The target is the thiamine biosynthesis protein ThiS from Candidatus Bathyarchaeota archaeon.

Target sequence: MSKEERIQPVKIIIPKNEKSLRNLLKENNVLIQVKNGHRIVLMEGKSLTDLDQVIPLGKKIVVISFSVLGGG

Starting nanobody, numbered sequentially along the chain: QVQLVESGGGLVQPGGSLRLSCAASGSIFSSANHGWYRQAPGKQRELVAHIFSDGNTLYADSVKGRFTISRDNAKNTVYLQMNSLKPEDTAVYYCNEFSVTALLDDGVYVSIYISWGQGTQVTVSS

Computed backbone of the complex, before any changes:
Amino acid sequence: MSKEERIQPVKIIIPKNEKSLRNLLKENNVLIQVKNGHRIVLMEGKSLTDLDQVIPLGKKIVVISFSVLGGG
Amino acid sequence: QVQLVESGGGLVQPGGSLRLSCAASGSIFSSANHGWYRQAPGKQRELVAHIFSDGNTLYADSVKGRFTISRDNAKNTVYLQMNSLKPEDTAVYYCNEFSVTALLDDGVYVSIYISWGQGTQVTVSS
């Protein structure tokens, strides 16, 4: 077992109108990667996992690439 | 050093249930995020479920309604309750611990720590 630090670029999404997380991710071509665990979604430092939650206008969504091939 | 040890795998008939455990040490368990992934022979490792430090969960579509991820912060242990098992659930199941530690360069990059366990075999066969 090993711990691995990774430095990765993020994708930043700022919605121009109020919409569901699902639609926001779909519009930005990352929905599949979030659903299969290759990306994770944060807002204000907290994970977002409910794809049907509504994201307010102007809130910064940070989508991070997440490698499943690390460690062990 | 974070160490993760999975247990609870085994052979089970279709329709059966198993509960996997993942005991963690060497970390601040309650502030980290955890997940279960699985890998069948010849396939890539795929997400089963995540549980985040704030308690939020995320499931792969193929397991929703059948699997439940949970954790016990007092025992530093993550669980995966697997019900209504199917042959396609056969795989080695891995737990992980991950944390997002920083946004770097004004949010252009992020630093992520990931640790993996060594896996436990689940076989669903009649």
């Amino acid at each position: 077992m090993s711990k691995e630090e990774r430095i990765q670029p993020v994708k930043i999404i700022i919605p121009k109108n109020e919409k569901s997380l699902r639609n926001l991710l779909k519009e930005n071509n990352v929905l599949i990667q979030v659903k299969n665990g290759h990306r994770i979604v944060l807002m204000e430092g907290k994970s977002l996992t409910d794809l049907d939650q509504v994201i307010p206008l102007g809130k910064k969504i940070v989508v991070i690439s997440f490698s499943v091939l690390g460690g062990g | 050093q974070v160490q993760l040890v999975e247990s609870g795998g085994g052979l089970v008939q279709p329709g059966g249930s198993l509960r996997l455990s993942c005991a963690a040490s060497g970390s601040i368990f309650s502030s980290a995020n955890h997940g279960w992934y699985r890998q069948a022979p010849g396939k890539q490792r795929e997400l089963v479920a995540h549980i985040f430090s704030d308690g939020n969960t995320l499931y792969a579509d193929s397991v929703k309604g059948r699997f439940t991820i949970s954790r016990d912060n007092a025992k530093n242990t993550v669980y995966l309750q697997m019900n209504s098992l199917k042959p396609e659930d056969t795989a080695v199941y891995y737990c992980n611990e991950f944390s997002v530690t920083a946004l770097l360069d004004d949010g252009v990059y992020v630093s992520i720590y990931i640790s993996w366990g060594q896996g436990t075999q689940v076989t669903v066969s009649s």

Every structure and binding effect described here is a prediction, and none has been measured.

## Along the CDR3 strand

What does Gly107His + Val108Leu + Val110Tyr do to the binder? Gly107 grazes target Val10 and Ile12. Val108 and Val110 pair their backbones with target Val10 and Gln8, and Val110 also rests against target Val10 and Ile64.

The variant is computed to be about neutral, so the starting sequence remains the working design. Leu108 loses the backbone bond, while Tyr110 pairs with target Ile7 and reaches Pro9, Leu42, Val62 and Ile64. The strand seems to slip by a residue, trading old contacts for comparable ones.

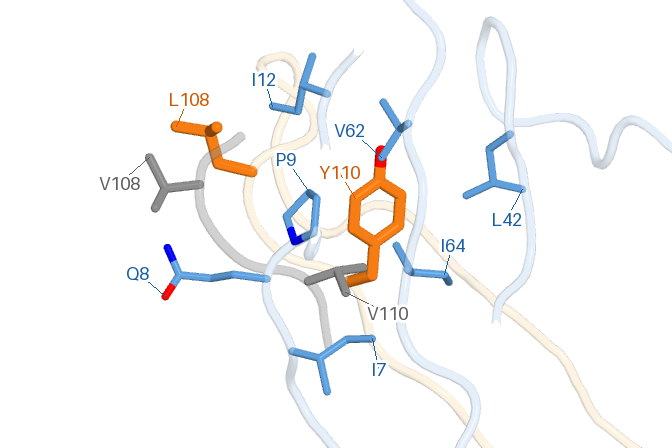
Val110Tyr and Val108Leu near target Ile7, Gln8, Pro9 and Ile64, with old side chains gray, new ones orange and target residues blue. The close-ups each come from a single predicted structure, whose polar contacts are dashed; some don't hold up in repeat predictions, and the text doesn't count them.

## A leucine and an acid

How does Phe52Leu + Gly107Asp fare? In CDR2, Phe52 lies against target Ser47 and Thr49, while Gly107 only brushes the target.

The computed effect is again roughly neutral, and neither replacement is kept. Leu52 holds only target Ser47, Asp107 forms a salt bridge with target Lys60, and the pose shifts. The new charge pair may offset the contacts lost.

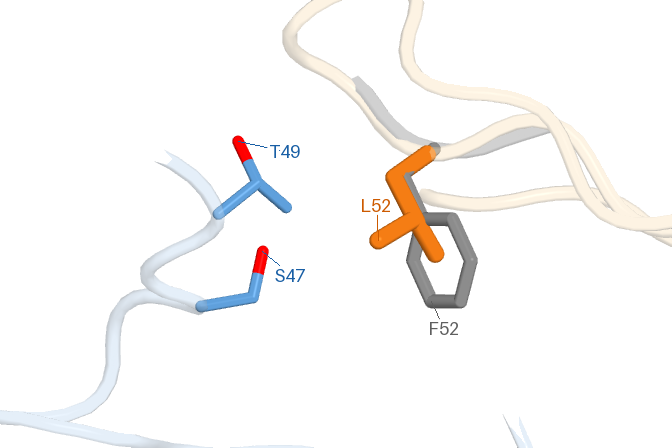
Phe52Leu beside target Ser47 and Thr49, with the old binder overlaid on the new pose.

## Glutamate at 110

What about Asn56Leu + Val100Met + Val110Glu? Asn56 hydrogen-bonds to the backbone of target Ser47 and touches Thr49. Val100 meets target Leu42 and Ile64, and Val110 meets target Val10 and Ile64.

This combination is computed to be unfavorable, with no reliable pose. Leucine cannot make asparagine's side-chain hydrogen bond, and glutamate would bring a charge to a nonpolar patch. Either could be responsible.

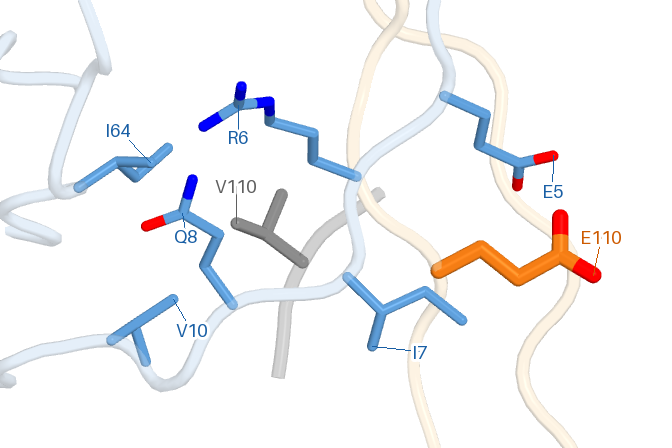
Val110Glu near target Gln8, Val10 and Ile64, overlaid on the working design's pose.

## Three hydrophobic swaps

How does the binder respond to Leu58Ile + Phe98Val + Leu104Trp? Leu58 lightly touches target Val34 and Thr49, Phe98 sits against target Phe66, and Leu104 against target Ile7.

The change is computed to be unfavorable, and the binder cannot be placed with confidence. All three positions stay hydrophobic, so shape may be the issue: valine gives up an aromatic contact, and tryptophan needs much more room than leucine.

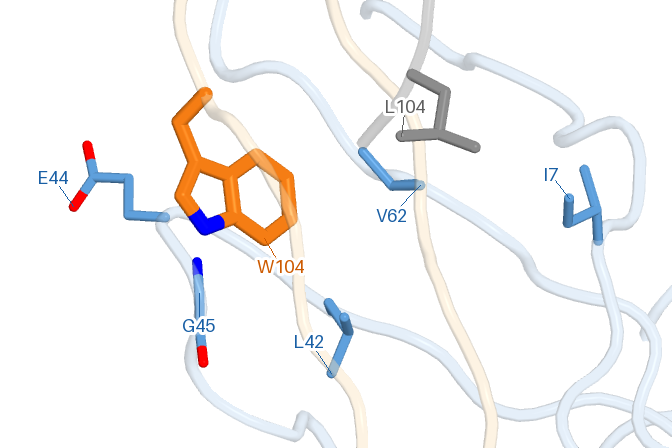
Leu104Trp near target Ile7, Leu42 and Val62, overlaid on the working design's pose.

## Lysine in CDR2

What follows from Asp54Lys + Ser115Ile? Asp54 hydrogen-bonds to target Ser47, and Ser115 skims target Ser2 and Lys3.

The pair is computed to be unfavorable and yields no dependable complex. Swapping a short hydrogen-bond acceptor for a long, positive side chain probably breaks the link to target Ser47, though Ile115 may contribute too.

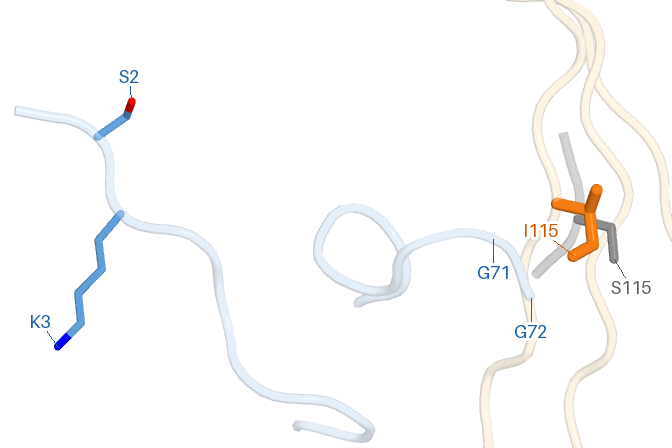
Ser115Ile near target Ser2 and Lys3.

## Two isoleucines and a proline

What happens with Thr57Ile + Val100Ile + Val108Pro? Thr57 and Val108 make backbone hydrogen bonds to target Thr49 and Val10, respectively, and Val100 contacts target Leu42 and Ile64.

This variant is computed to be strongly favorable and becomes the working design. Both backbone bonds survive, and Pro108 adds contact with target Ile12. Ile100 now lies against target Ile40 and Ile64, and binder His50 also reaches that Ile40. Proline can still accept a hydrogen bond through its carbonyl and may stiffen the loop, while Ile100 may fill the nonpolar patch better. No one replacement can be given the credit.

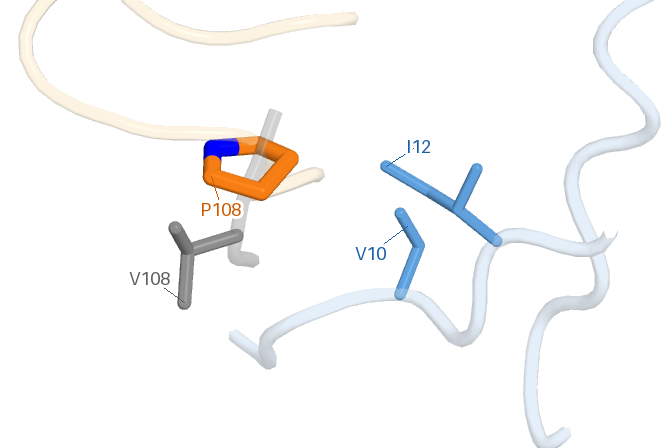
Val108Pro beside target Val10 and Ile12.

## Polar side chains

What is the effect of Phe52Tyr + Phe98Asn + Ser115Asp? In the new working design, Phe52 covers target Ile40, Ser47 and Thr49, and Phe98 touches target Ile40 and Phe66. Ser115 remains on the fringe by target Ser2 and Lys3.

The result is computed to be strongly unfavorable, without a trustworthy pose. One plausible cause is Asn98, a small polar group where a ring met two hydrophobic side chains.

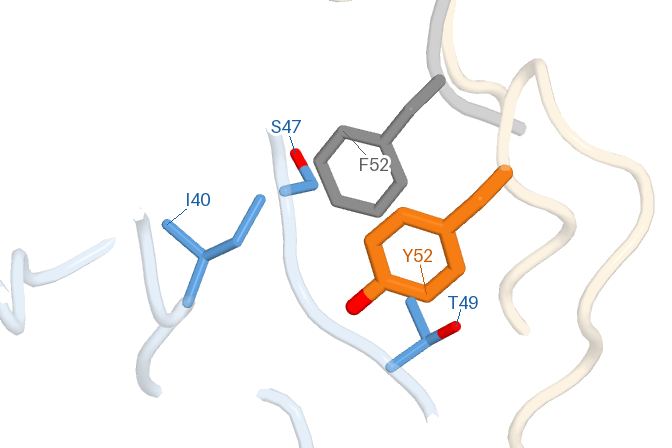
Phe52Tyr near target Ile40, Ser47 and Thr49.

## Proline at 110

Where does Phe98Ile + Leu103Ala + Val110Pro lead? Phe98 contacts target Ile40 and Phe66, Leu103 grazes target Ile7, and Val110 pairs its backbone with target Gln8.

These replacements are computed to be highly unfavorable, and no convincing complex emerges. Proline has no backbone NH, so in the middle of the strand it could disrupt the pairing in a way that Pro108, at the end, does not. The missing ring at 98 may add to the cost.

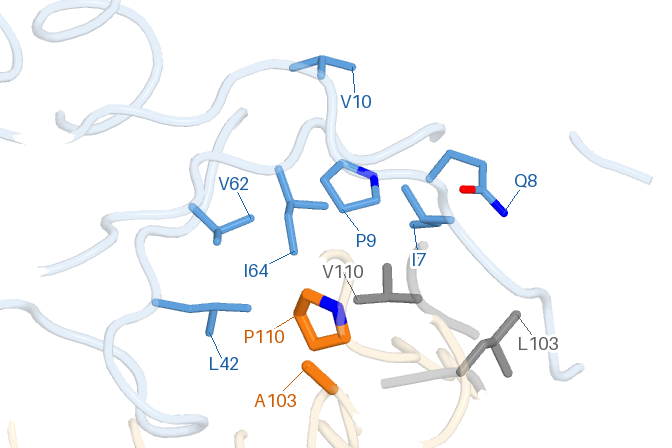
Val110Pro and Leu103Ala near target Ile7, Gln8, Val10 and Ile64.

## Tryptophan at 52

How do Phe52Trp + Ile57Val play out? Phe52 spans target Ile40, Ser47 and Thr49, and Ile57 bonds to target Thr49 through its backbone.

Together they are computed to be strongly unfavorable. Val57 keeps the backbone bond, and Trp52 gains target Leu42 but leaves Thr49. Binder Asp54 also loses its hydrogen bonding to target Ser47, which suggests that the larger ring displaces its polar neighbor.

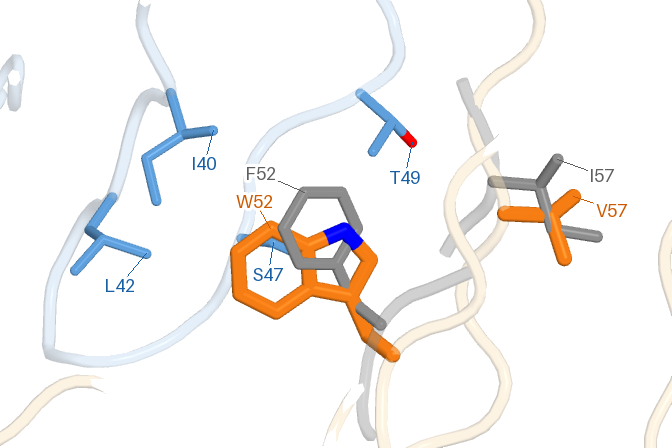
Phe52Trp and Ile57Val with target Ile40, Leu42, Ser47 and Thr49.

## Moving an aromatic ring

What if the binder carries Phe52Val + Ile114Tyr? Phe52 rests on target Ile40, Ser47 and Thr49. Ile114 pairs its backbone with target Glu4 and touches both that residue and Phe66.

The variant is computed to be very unfavorable, and its position on the target is uncertain. Valine may be too short to cover the surface under 52, and tyrosine may fit poorly where a branched aliphatic side chain sat.

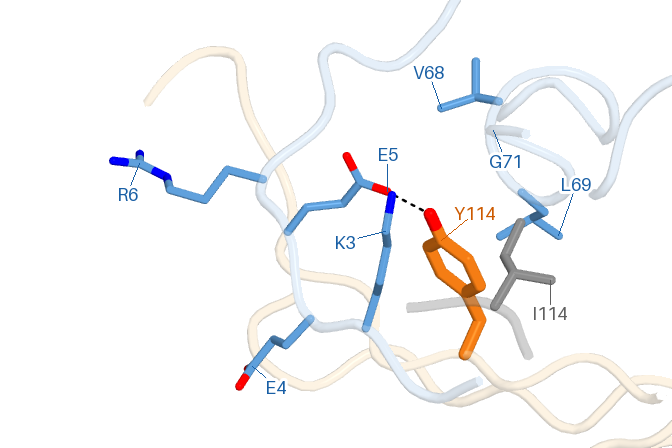
Ile114Tyr near target Lys3, Glu4, Glu5 and Arg6.

## Aspartate at 113

What comes of Leu58Phe + Phe98Met + Tyr113Asp? Leu58 leans on target Thr49 and Phe98 on target Ile40 and Phe66. Tyr113 lies along target Glu5 and hydrogen-bonds to it.

The set is computed to be strongly unfavorable, with no well-defined pose. Asp113 would put a negative charge beside target Glu5, where repulsion is likely, and Met98 lacks phenylalanine's flat face.

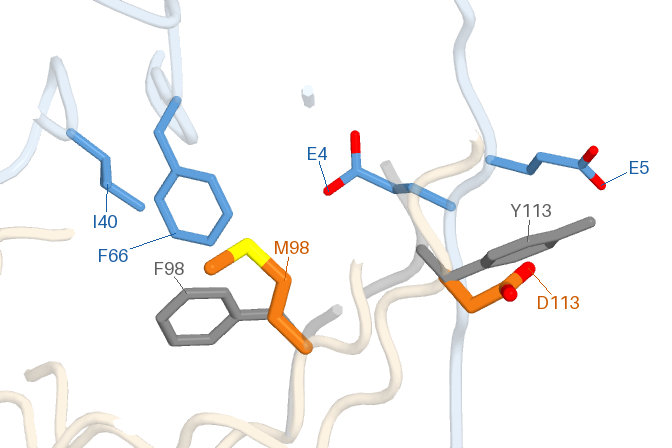
Phe98Met and Tyr113Asp near target Glu4, Glu5, Ile40 and Phe66, overlaid on the working design's pose.

## Histidine at 114

How does Tyr109Leu + Ile114His compare? Tyr109 stretches over target Ile7, Gln8 and Pro9, while Ile114 pairs with target Glu4 and touches Phe66.

By a wide margin, the pair is computed to be unfavorable. Leu109 no longer reaches target Gln8. His114 hydrogen-bonds to target Arg6, giving up both the Glu4 pairing and the Phe66 contact. The new bond apparently cannot make up for loosening this end of the strand.

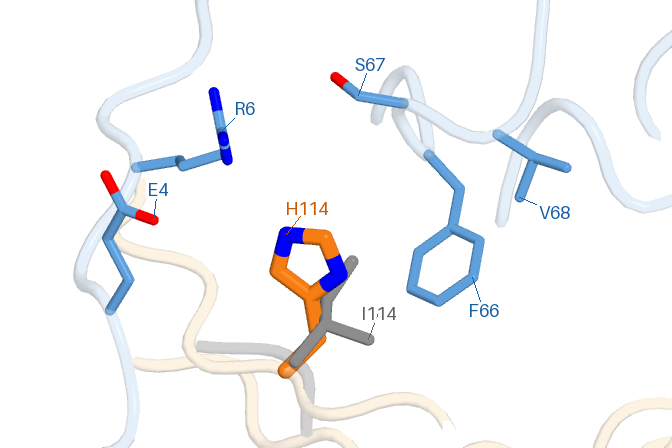
Ile114His among target Glu4, Arg6 and Phe66.

## Two rings in CDR2

What does Asn56Phe + Leu58Tyr change? Asn56 hydrogen-bonds to the backbone and side chain of target Ser47, and both binder residues touch target Thr49.

This variant is computed to be markedly unfavorable. Phe56 keeps the contact with target Thr49 but cannot supply the hydrogen bonds, and Tyr58 moves to target Gly37. The pose shifts, separating binder His50 from target Ile40 and binder Phe52 from target Ser47. Added bulk seems a poor substitute for the polar fit here.

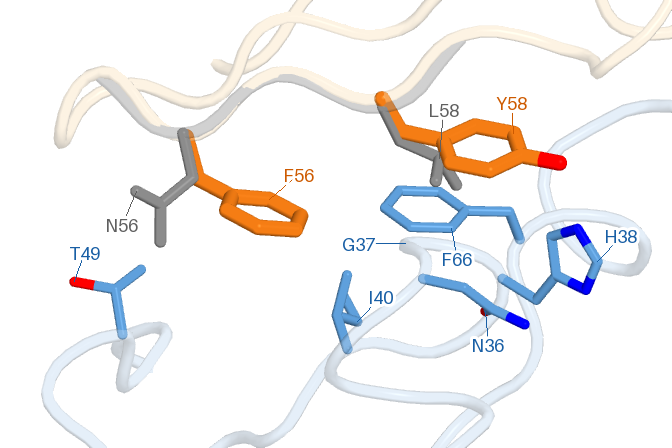
Leu58Tyr and Asn56Phe near target Gly37, Ile40 and Thr49, with the old binder overlaid on the new pose.

## Histidine out, histidine in

What is the result of His50Leu + Ser115His? His50 sits against target Ile40 and Phe66, whereas Ser115 hardly meets target Ser2 and Lys3.

The exchange is computed to be strongly unfavorable. His115 gains contact with target Lys3, but Leu50 only brushes target Ile40. Binder Phe98 loses that Ile40 too, and binder Ile57 loses its bond to target Thr49. The flat ring at 50 may suit this spot better than a more hydrophobic, branched side chain.

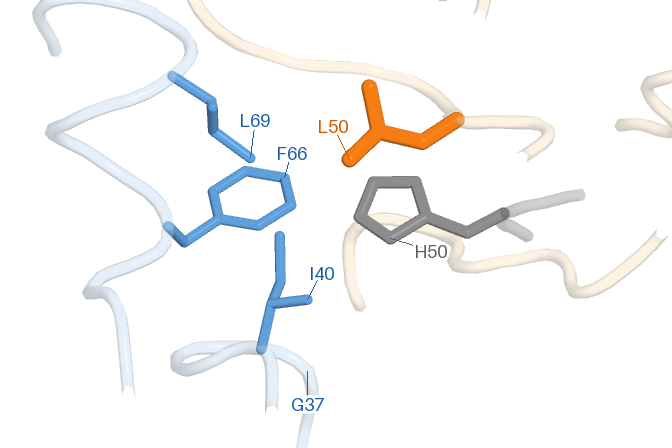
His50Leu near target Ile40 and Phe66.

## Two smaller side chains

What do the predictions make of Tyr109His + Ile112Val? Tyr109 covers target Ile7, Gln8 and Pro9. Ile112 pairs its backbone with target Arg6 and touches Gln8, Ile64 and Phe66.

Though conservative, the change is computed to be strongly unfavorable. His109 keeps the same partners, and Val112 loses only target Ile64. Nearby, binder Ile114 loses side-chain contact with target Glu4, and binder Ser111 gains a hydrogen bond to target Glu5. These modest differences do not explain so large an effect.

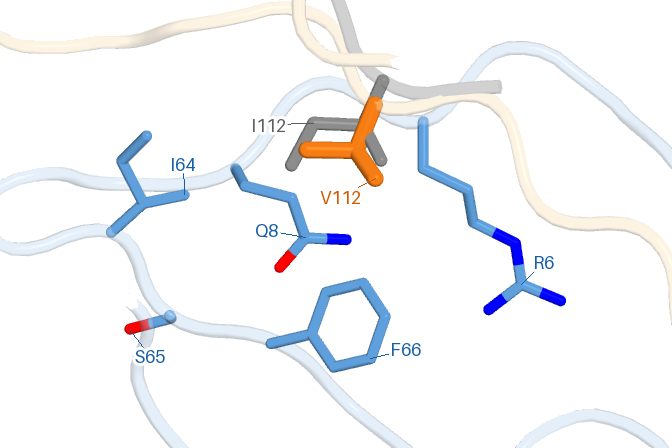
Ile112Val with target Arg6, Gln8, Ile64 and Phe66.

## A hydroxyl and a ring

How does Phe98Tyr + Ser111Phe turn out? Phe98 contacts target Ile40 and Phe66, and Ser111 makes only glancing contact with target Glu5, Arg6 and Ile7.

The variant is computed to be highly unfavorable. Phe111 reaches target Ile7, but Tyr98 and binder His50 both lose target Ile40, and the bond from binder Ile57 to target Thr49 disappears. The added hydroxyl may disturb the nonpolar center, although the effect of Phe111 cannot be separated out.

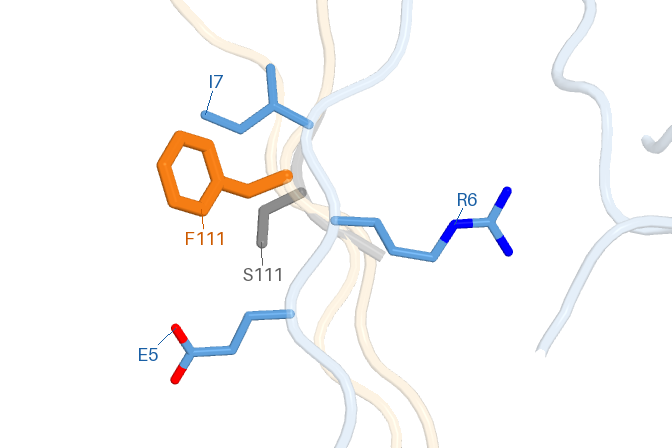
Ser111Phe beside target Glu5, Arg6 and Ile7.

## Arginine and leucine in CDR3

What about Ala102Arg + Ser111Leu? Ala102 has no consistent partner on the target, and Ser111 just skims target Glu5, Arg6 and Ile7.

This pair is computed to be favorable, and both replacements enter the working design. Leu111 settles against target Glu5 and Ile7, while Arg102 finds no steady contact. The added nonpolar contact at 111 is the likelier reason, but a longer-range effect of arginine's charge is possible. The gain comes even though binder Ile112 leaves target Ile64 and the side chain of binder Ile114 leaves target Glu4.

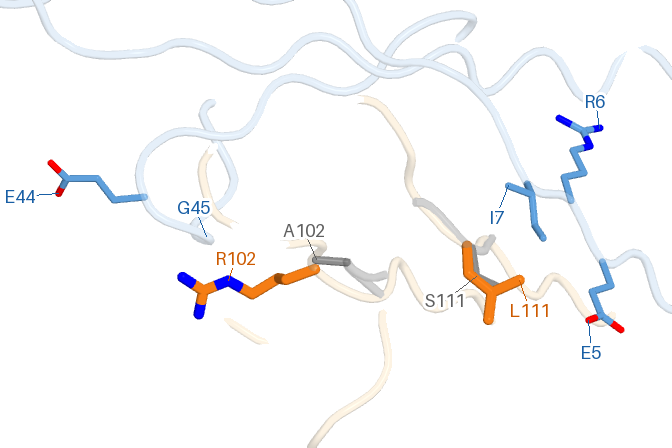
Ser111Leu and Ala102Arg with target Glu5, Arg6, Ile7, Glu44 and Gly45.

## Leucine at 57 and 98

What does Ile57Leu + Phe98Leu do? Ile57 makes a backbone hydrogen bond to target Thr49, and Phe98 touches target Ile40 and Phe66.

The combination is computed to be strongly unfavorable and is not carried forward. Leu57 loses the bond, binder Asn56 also lets go of target Thr49, and Leu98 retains only target Phe66. Leucine may hold the backbone at 57 less well than a beta-branched residue, and at 98 it seems to cover less than the ring did.

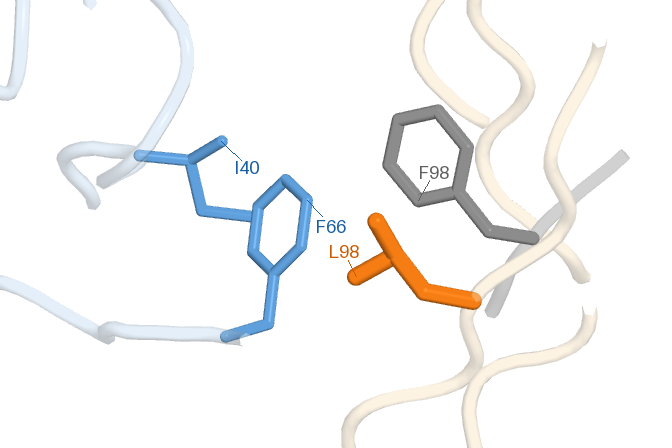
Phe98Leu near target Ile40 and Phe66.

## What this target wants

The best design carries Thr57Ile + Val100Ile + Ala102Arg + Val108Pro + Ser111Leu. Its interface is confidently modelled, and relative to the start it is computed to be strongly favorable.

Final sequence: QVQLVESGGGLVQPGGSLRLSCAASGSIFSSANHGWYRQAPGKQRELVAHIFSDGNILYADSVKGRFTISRDNAKNTVYLQMNSLKPEDTAVYYCNEFSITRLLDDGPYVLIYISWGQGTQVTVSS

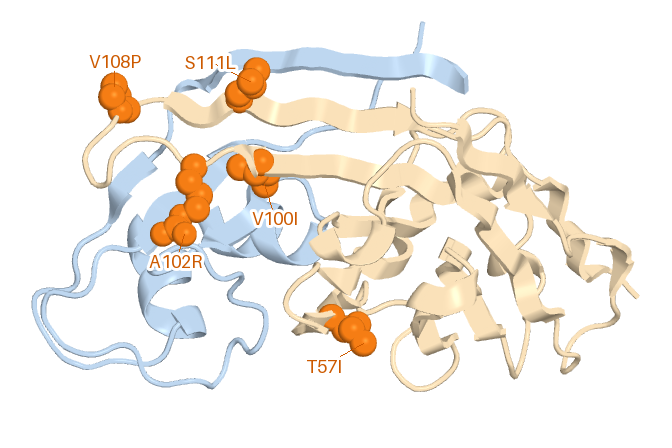
The whole final complex, with the target pale blue, the binder pale orange and side chains that differ from the start as orange spheres.

The predictions favor a CDR3 that runs alongside the target's first strand, with binder residues 108, 110, 112 and 114 pairing their backbones with target Val10, Gln8, Arg6 and Glu4. Proline suits 108, with beta-branched hydrophobic residues at the other three positions. Between them, Tyr109, Leu111 and Tyr113 cover target Glu5 and Ile7 through Pro9.

At the nonpolar patch of target Ile40, Ile64 and Phe66, the predictions favor rings at binder His50 and Phe98, with isoleucine at 100. Every variant that replaces Phe98 is computed to be unfavorable, though each carries other changes too. Around target Ser47 and Thr49, the preference is for phenylalanine at binder position 52, short hydrogen-bonding side chains at 54 and 56, and an intact backbone bond at 57. The binder's framework completes the modelled interface, with Asp61 forming a salt bridge to target Lys35, and Tyr37 and Trp116 resting against target Val68.

With the caution that no replacement is tested alone, the predictions argue against charge or proline at binder position 110, an acid at 113 beside target Glu5, polar residues at 98 or 114, and CDR2 changes that sacrifice the hydrogen bonds to target Ser47 and Thr49.